Client: How can a minibinder grip a site where greasy side chains lie among charges and exposed backbone? My target is a glycosyltransferase family 2 protein from Bacillaceae.

Target sequence: MKVVRKWRANSLDNLITVLIPFYNPGKYIIDAISSIYAQNYFSWKIVLVDDGSTDESSELAKKYLVDPRITYVRHDENKGQSVSLNTGLEHIETPFFVQLDPDDWLYPDTLQSLADEALKQPEDVAVISGNINISFEDEYGQVYLSRIKKGQHYDNPYDFLLANTSIWPRCYRTSAVREVGGWPLDDPYGGRYVEDIRILLLLIISYRFYWIDQLMLYHRRHEKNNTNEKNETASSLRLLIEETLVNWGDVYKPVFKYEDSYMILDGLEDNTDSQEDNTAEIIREIPVSE

Starting binder, 85 residues: MAEEFFEALAEEAEDNGDIDAEDYARFKRSLKKLSPDQVEEELEEYEKLFSEVQSAFSSADYLYLIALNIAIWASQKRLREFEEE

The predicted pose of the binder on its target:
């Protein structure tokens, strides 16, 4: 038998952890975890961060702990997404990790493709992403509509900021996330909103984002949203963009536009307007993470 | 034998909706009794079954898929251990 050596990849072992923060996802957590077991890549690890769940999800998740590839950490109470991601980061021992939300699930080749690309990419690539299937479910859990959202590469901070989007999945270089200090908590909501954009804006200053033209993630969409959460998301995003532009040199002021409670960065103005008034053209896009 | 463990693991998953830690420990012990060639034969069989289940995957089949994933991973790990011994 000579099969032994084909799967003994000297560089693919212990490369990727799937980080799953969750709070009260119910049975959706089963789909997320099951999609990892369905991967054509076997050298994964999972870090489960239970943010104080009170539903059945804690007991469902714990059933997988017979598998030594899975680590489970629980908060005493709900602390929010950024705190949960920072907790998970403390338990990651692999060079890369990919965030999987507890109500999403992966395509079967996702982890293999991310692992292969991670081995090719230089150290200045902090995030590897792909394309997603946005799956709309009815009240019975049946998908009635799906849409493909394609990603792209990002190398320039202003190009990324003006794209008005996040990226998915986010397969992070662990050392890069640690270098920027993990997910910040010093905003008025303690990092509870737009945490994905927040970390990406810290990374894009010094790093590039690489994109694979491949479906990687099923993003589950629910039809009902809390109106207050839309306002809090818009407020958080506005403050984040304002603070980011100051941190990048304070050479521009943002121009915002609101569409149906979604805030969009419509352009940038020159902050030295005693000389000239510059208005940047932007491609508007409603962020999916909202 | 590893086959007996796999059947027990699949039965337990269907009955309880989880994986029994004692059955897994028994599986690991059975792998340690096999030669490298025997582990390779078992791994090839698990990989074949995994491919078949994966292509027909449904929520009802996910526990069987989990058992196969664990068996593949544990077998691959055992083969790496032979190289270190």
């Amino acid at each position: 038998m000579k099969v032994v050596r084909k799967w003994r990849a000297n560089s693919l072992d212990n490369l990727i952890t799937v980080l799953i923060p969750f709070y009260n996802p119910g049975k959706y957590i089963i789909d997320a975890i099951s999609s990892i077991y369905a991967q054509n890549y076997f050298s994964w690890k999972i870090v489960l961060v239970d943010d104080g769940s009170t539903d059945e999800s804690s007991e469902l998740a714990k059933k997988y702990l017979v598998d030594p590839r899975i680590t489970y950490v629980r908060h005493d109470e709900n602390k929010g997404q950024s705190v949960s991601l920072n907790t998970g980061l403390e338990h990651i021992e692999t060079p890369f990790f990919v965030q999987l939300d507890p109500d999403d699930w992966l395509y079967p080749d996702t982890l293999q493709s991310l692992a292969d690309e991670a081995l090719k990419q230089p150290e200045d690539v902090a995030v590897i992403s792909g394309n997603i299937n946005i799956s709309f479910e009815d009240e019975y859990g049946q998908v009635y509509l799906s849409r493909i959202k394609k990603g792209q590469h990002y190398d320039n901070p202003y190009d990324f900021l003006l794209a008005n989007t996040s990226i998915w999945p986010r397969c992070y270089r662990t050392s890069a996330v640690r270098e920027v200090g993990g997910w910040p908590l010093d905003d008025p909501y303690g990092g509870r909103y737009v945490e994905d954009i927040r970390i990406l804006l810290l990374l894009i200053i010094s790093y590039r984002f690489y994109w694979i033209d491949q479906l990687m993630l099923y993003h589950r969409r629910h039809e009902k949203n809390n109106t207050n959460e839309k306002n809090e998301t818009a407020s958080s995003l506005r403050l984040l963009i304002e603070e980011t532009l100051v941190n990048w040199g304070d050479v521009y002021k943002p121009v915002f536009k609101y569409e149906d409670s979604y805030m969009i960065l419509d352009g940038l103005e020159d902050n030295t307007d005693s000389q000239e008034d510059n208005t940047a053209e932007i491609i508007r896009e409603i962020p999916v993470s909202e | 034998m590893a086959e007996e463990f796999f059947e027990a693991l699949a039965e337990e998953a269907e009955d309880n909706g989880d994986i029994d830690a004692e059955d897994y420990a028994r599986f690991k012990r059975s792998l340690k009794k096999l030669s490298p060639d025997q582990v390779e034969e078992e791994l090839e069989e698990y990989e074949k079954l995994f491919s078949e289940v994966q292509s027909a995957f449904s929520s009802a089949d996910y526990l069987y898929l989990i058992a196969l994933n664990i068996a593949i991973w544990a077998s691959q790990k055992r083969l790496r251990e032979f190289e270190e011994e």

Consultant: It has to cover the nonpolar patches while finding partners for the polar groups it buries. Every structure and binding change I describe is computed, not measured at the bench.

Client: How does binding shift, if at all, with Phe50His?

Consultant: It shifts downward in the prediction. Phe50, on the binder's third helix, rests against target Ala38 and Phe42. Histidine keeps both contacts and adds a hydrogen bond to the backbone of target Tyr37, but that probably doesn't repay burying a more polar ring.

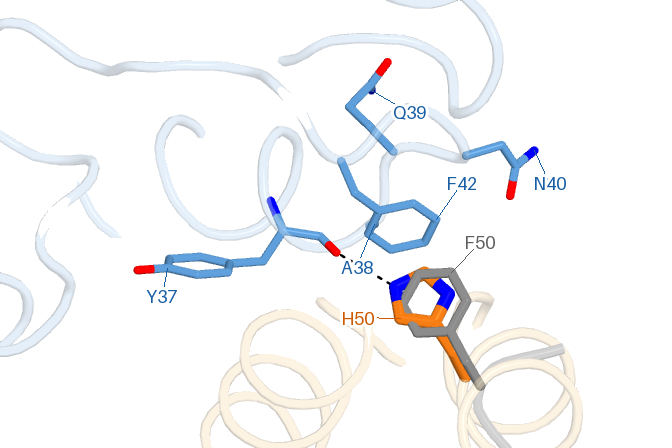
Phe50His near target Tyr37, Ala38 and Phe42, with the old side chain gray, the new one orange and target residues blue. In every panel, a dashed line is a polar contact in that particular model; the text follows the consensus of the predictions, so the two can differ.

Client: Would it bind better or worse after Trp73Tyr?

Consultant: Neither, the prediction is similar. On the fourth helix, tryptophan lies against target Pro68 and Arg69, while tyrosine reaches only the arginine. Elsewhere, binder Asp18 gains a salt bridge to target Lys63. The smaller ring seems adequate, but the starting sequence remains the working design.

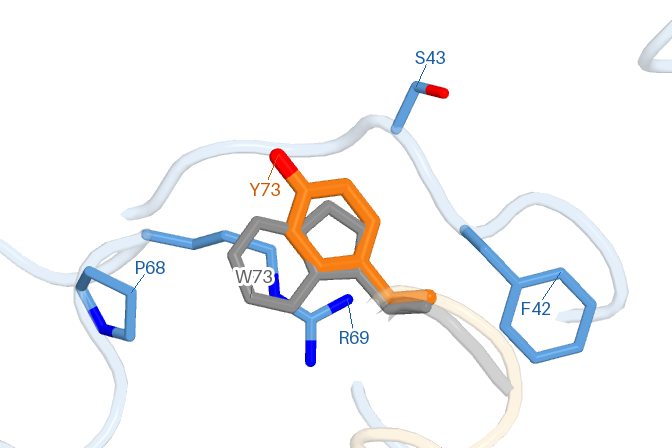
Trp73Tyr beside target Pro68 and Arg69.

Client: Is binding impaired by Asn69Asp?

Consultant: Yes, predicted binding is severely impaired. Binder Asn69, midway along the fourth helix, hydrogen-bonds to target Arg69 and the Tyr37 backbone, and nestles against target Tyr37 and Phe42. The variant has no reliable placement. Aspartate brings a charge and cannot donate a hydrogen bond to a backbone carbonyl, which may explain the loss.

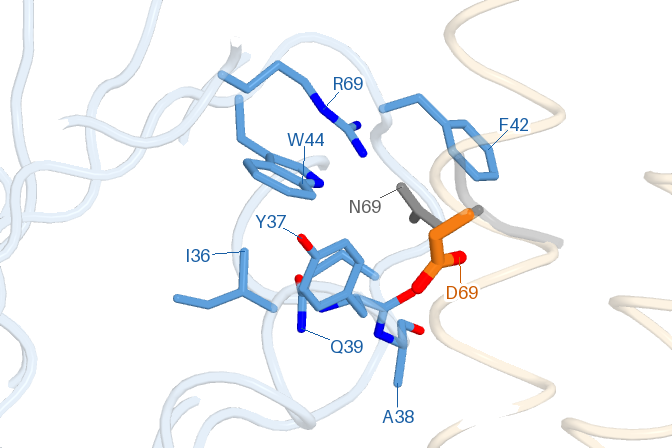
Asn69Asp laid onto the earlier design's pose, near target Tyr37, Phe42 and Arg69.

Client: Would ordering Asn69Met + Trp73Ile give me a better binder?

Consultant: No, a far worse one is predicted, with no dependable pose. Methionine cannot reproduce the amide's hydrogen bonds, and isoleucine removes the ring that covers target Pro68 and Arg69. Either could contribute.

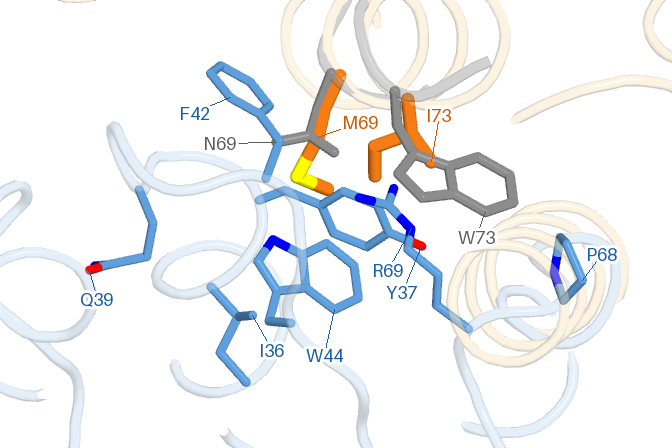
Asn69Met + Trp73Ile laid onto the earlier design's pose, near target Tyr37, Pro68 and Arg69.

Client: Does Glu40Phe + Asn69Tyr sacrifice binding strength?

Consultant: Yes, predicted strength falls steeply, and the pose is again uncertain. Glu40, on the third helix, has no consistent target contact to lose, so I suspect the bulky tyrosine. Every replacement of binder Asn69 so far fares badly, suggesting its small amide matters.

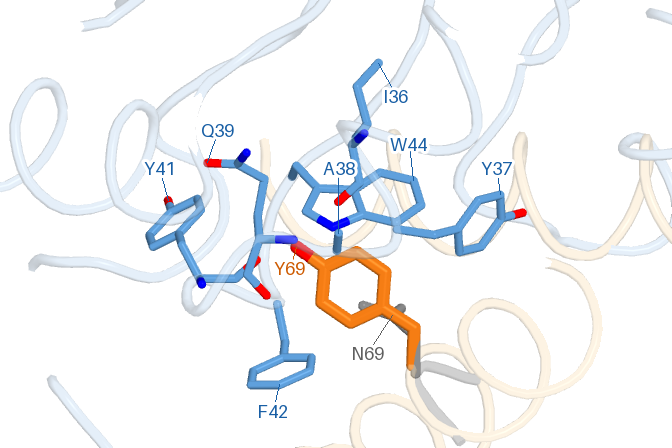
Asn69Tyr laid onto the earlier design's pose, near target Tyr37 and Phe42.

Client: Does Ile66Met + Arg80Lys weaken the interaction?

Consultant: No, the modelled interaction tightens, and this becomes the working design. Both sit on the fourth helix. Methionine meets target Tyr37 and Tyr64 as isoleucine does, perhaps fitting better through its flexibility. Lysine keeps the salt bridge to target Asp13 but leaves target Trp7. Binder Leu65 and Ile70 gain contacts with target Tyr37 and Asp67 respectively, while binder Tyr62 loses target Ser34. Neither edit can take sole credit.

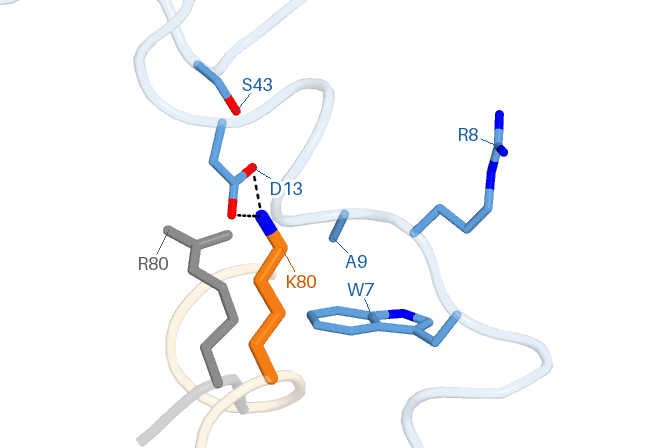
Arg80Lys near target Trp7 and Asp13.

Client: Which way does Met66Phe + Lys80Tyr shift binding?

Consultant: Downward, by prediction. Phenylalanine still touches target Tyr37 and Tyr64, but tyrosine gives up the bridge to target Asp13 and only grazes target Ser11. The lost charge pair is a plausible cause, though the stiffer ring at binder position 66 could also cost something.

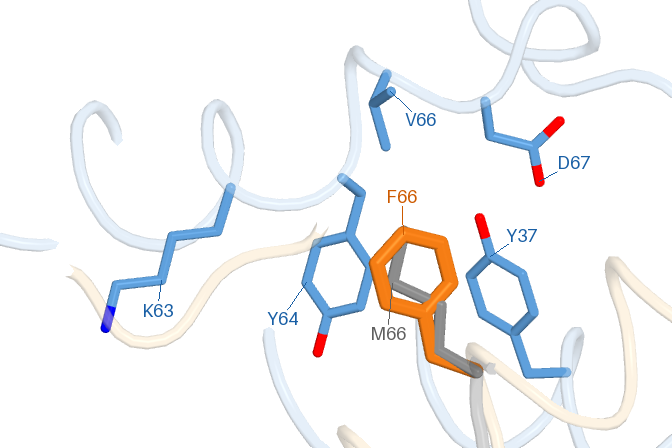
Met66Phe beside target Tyr37 and Tyr64.

Client: Is binding better or worse with Trp73Tyr + Phe82Leu?

Consultant: It is expected to be similar, so the working design stands. Tyrosine again keeps target Arg69 and drops Pro68. Binder position 82, near the chain's end, makes no lasting contact either way. Binder Tyr24 and Ile70 also let go of target Pro68 and Asp67, at little apparent cost.

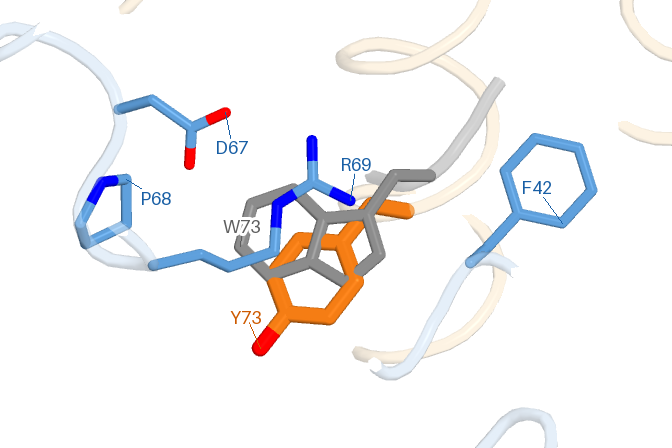
Trp73Tyr near target Asp67, Pro68 and Arg69.

Client: Does Ile72Ala impair binding?

Consultant: Yes, according to the prediction. This fourth-helix position still touches target Phe42, but a methyl group offers less surface. Binder Gln54 loses its hydrogen bond to target Asn40, and binder Leu65 leaves target Tyr37, although binder Tyr62 regains target Ser34. The larger side chain may steady the neighbouring packing.

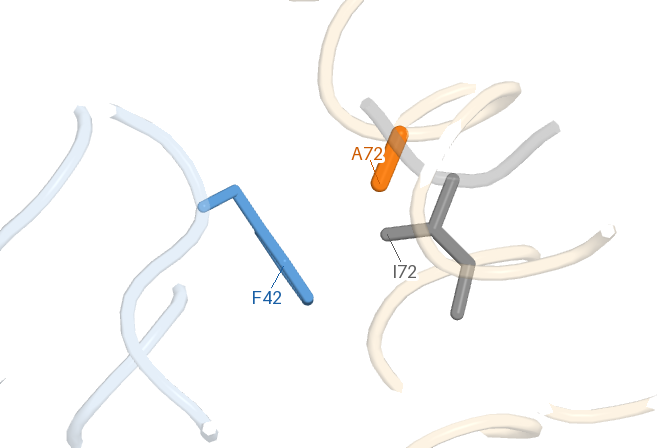
Ile72Ala beside target Phe42.

Client: Would Ile19Phe + Ile72Val be a better binder to order?

Consultant: No, it is predicted to be equivalent, and neither edit is kept. Binder position 19, in a loop, contacts target Val66 with either residue. Valine stays against target Phe42, and its branched side chain may supply the bulk that alanine lacks.

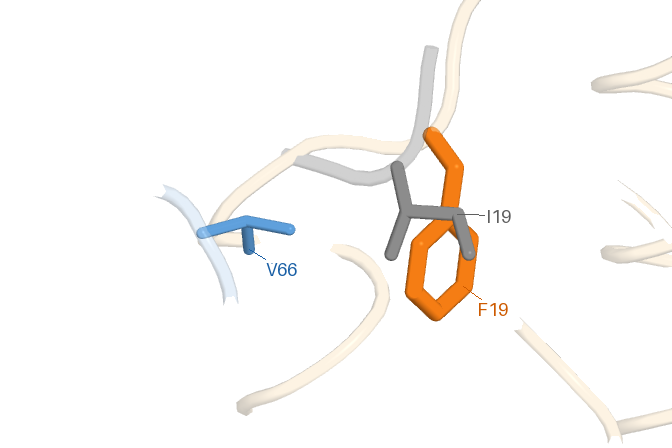
Ile19Phe beside target Val66.

Client: Do I sacrifice strength with Tyr24Leu?

Consultant: No, predicted strength improves, giving a new working design. On the second helix, tyrosine leans on target Pro68, whereas leucine meets target Val66. A compact aliphatic side chain may suit this nonpolar stretch of loop better.

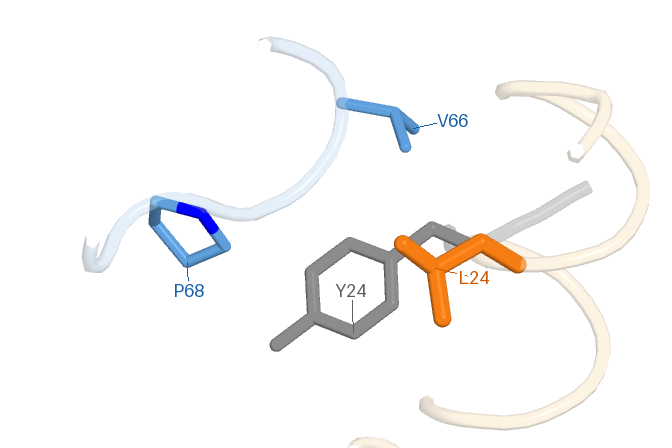
Tyr24Leu near target Val66 and Pro68.

Client: Does Phe50His + Leu65His weaken the interaction?

Consultant: Yes, the computed interaction weakens. Binder His50 keeps target Phe42 but loses Ala38. On the fourth helix, His65 only brushes target Tyr37 and Ala38, which leucine covers. Polar rings seem ill suited here, though Phe50His is unfavorable alone, so the second edit's share is unknown.

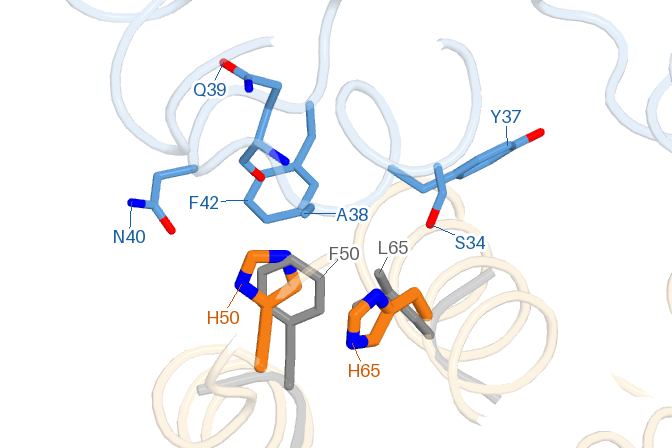
Phe50His + Leu65His near target Tyr37, Ala38 and Phe42.

Client: How does binding respond to Gly17Trp + Phe57Thr?

Consultant: The prediction hardly shifts, so the working design stays. Both are binder loop positions. Tryptophan settles against target Lys63, which glycine only skims, while threonine loses a faint contact with target Ser34. Binder Phe50 gains target Gln39, and binder Tyr62 trades target Tyr64 for Ser34. These changes may cancel, or simply matter little.

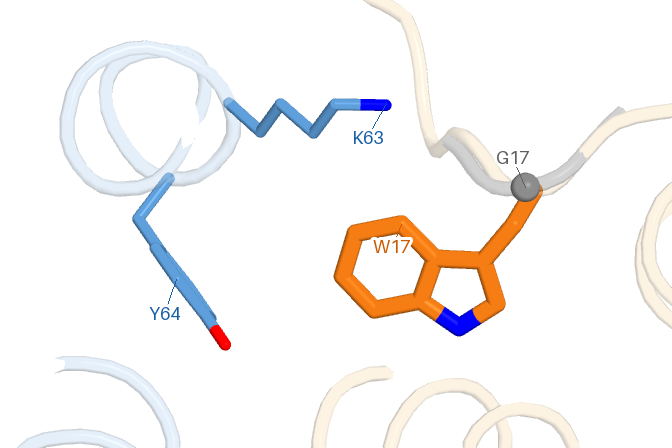
Gly17Trp near target Lys63 and Tyr64.

Client: Would it bind better or worse after Gln54Val + Trp73Tyr?

Consultant: Better, in the prediction, and both edits are kept. On the third helix, glutamine hydrogen-bonds to target Asn40 and the Ala38 backbone, whereas valine simply packs against Ala38. Tyrosine keeps target Arg69 and exchanges Pro68 for Phe42. Trp73Tyr makes little difference in earlier steps, which points toward valine's nonpolar contact, but the two may cooperate.

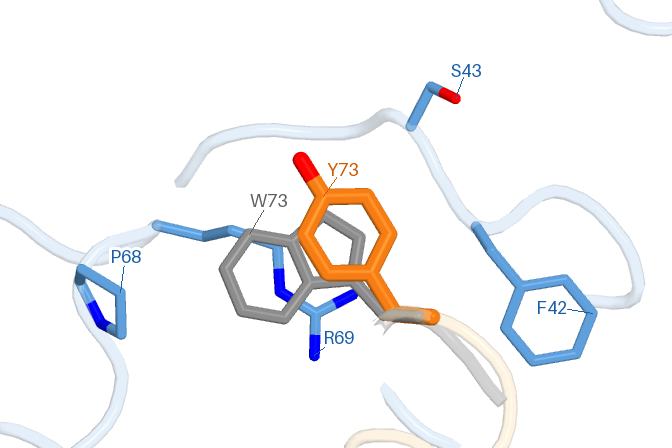
Trp73Tyr near target Phe42, Pro68 and Arg69.

Client: Which design is best overall?

Consultant: That last one, carrying Tyr24Leu + Gln54Val + Ile66Met + Trp73Tyr + Arg80Lys. Its predicted binding is far better than at the start, with a confidently modelled interface.

Final sequence: MAEEFFEALAEEAEDNGDIDAEDLARFKRSLKKLSPDQVEEELEEYEKLFSEVVSAFSSADYLYLMALNIAIYASQKRLKEFEEE

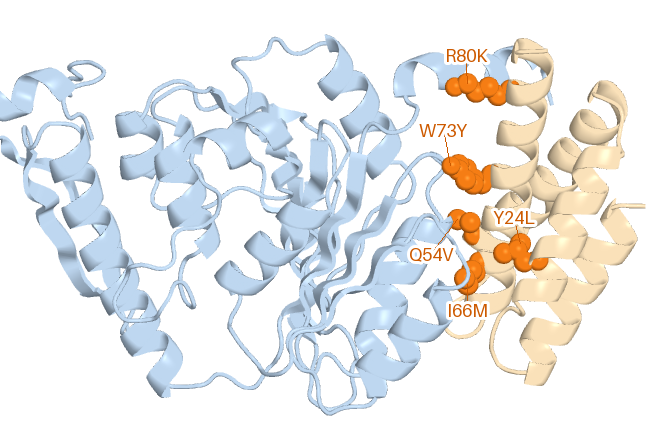
The final complex, with the target pale blue, the binder pale orange and side chains that differ from the start as orange spheres.

Client: So what does this target want from a binder?

Consultant: The predictions favor a small neutral amide, binder Asn69, bonding to target Arg69 and the Tyr37 backbone. Around it, they favor nonpolar cover for target Tyr37, Ala38, Phe42 and Tyr64, supplied by binder Phe50, Val54, Leu65, Met66 and a branched residue at 72. At the edges, they favor an aromatic at binder position 73 against target Arg69, a positive charge at 80 facing target Asp13, and leucine at 24, although its Val66 contact doesn't persist in the final model.

They argue against replacing binder Asn69, putting histidine into the nonpolar patch, or shrinking position 72 to alanine. An extra hydrogen bond is not automatically a gain: beside target Ala38, the predictions lean toward nonpolar packing.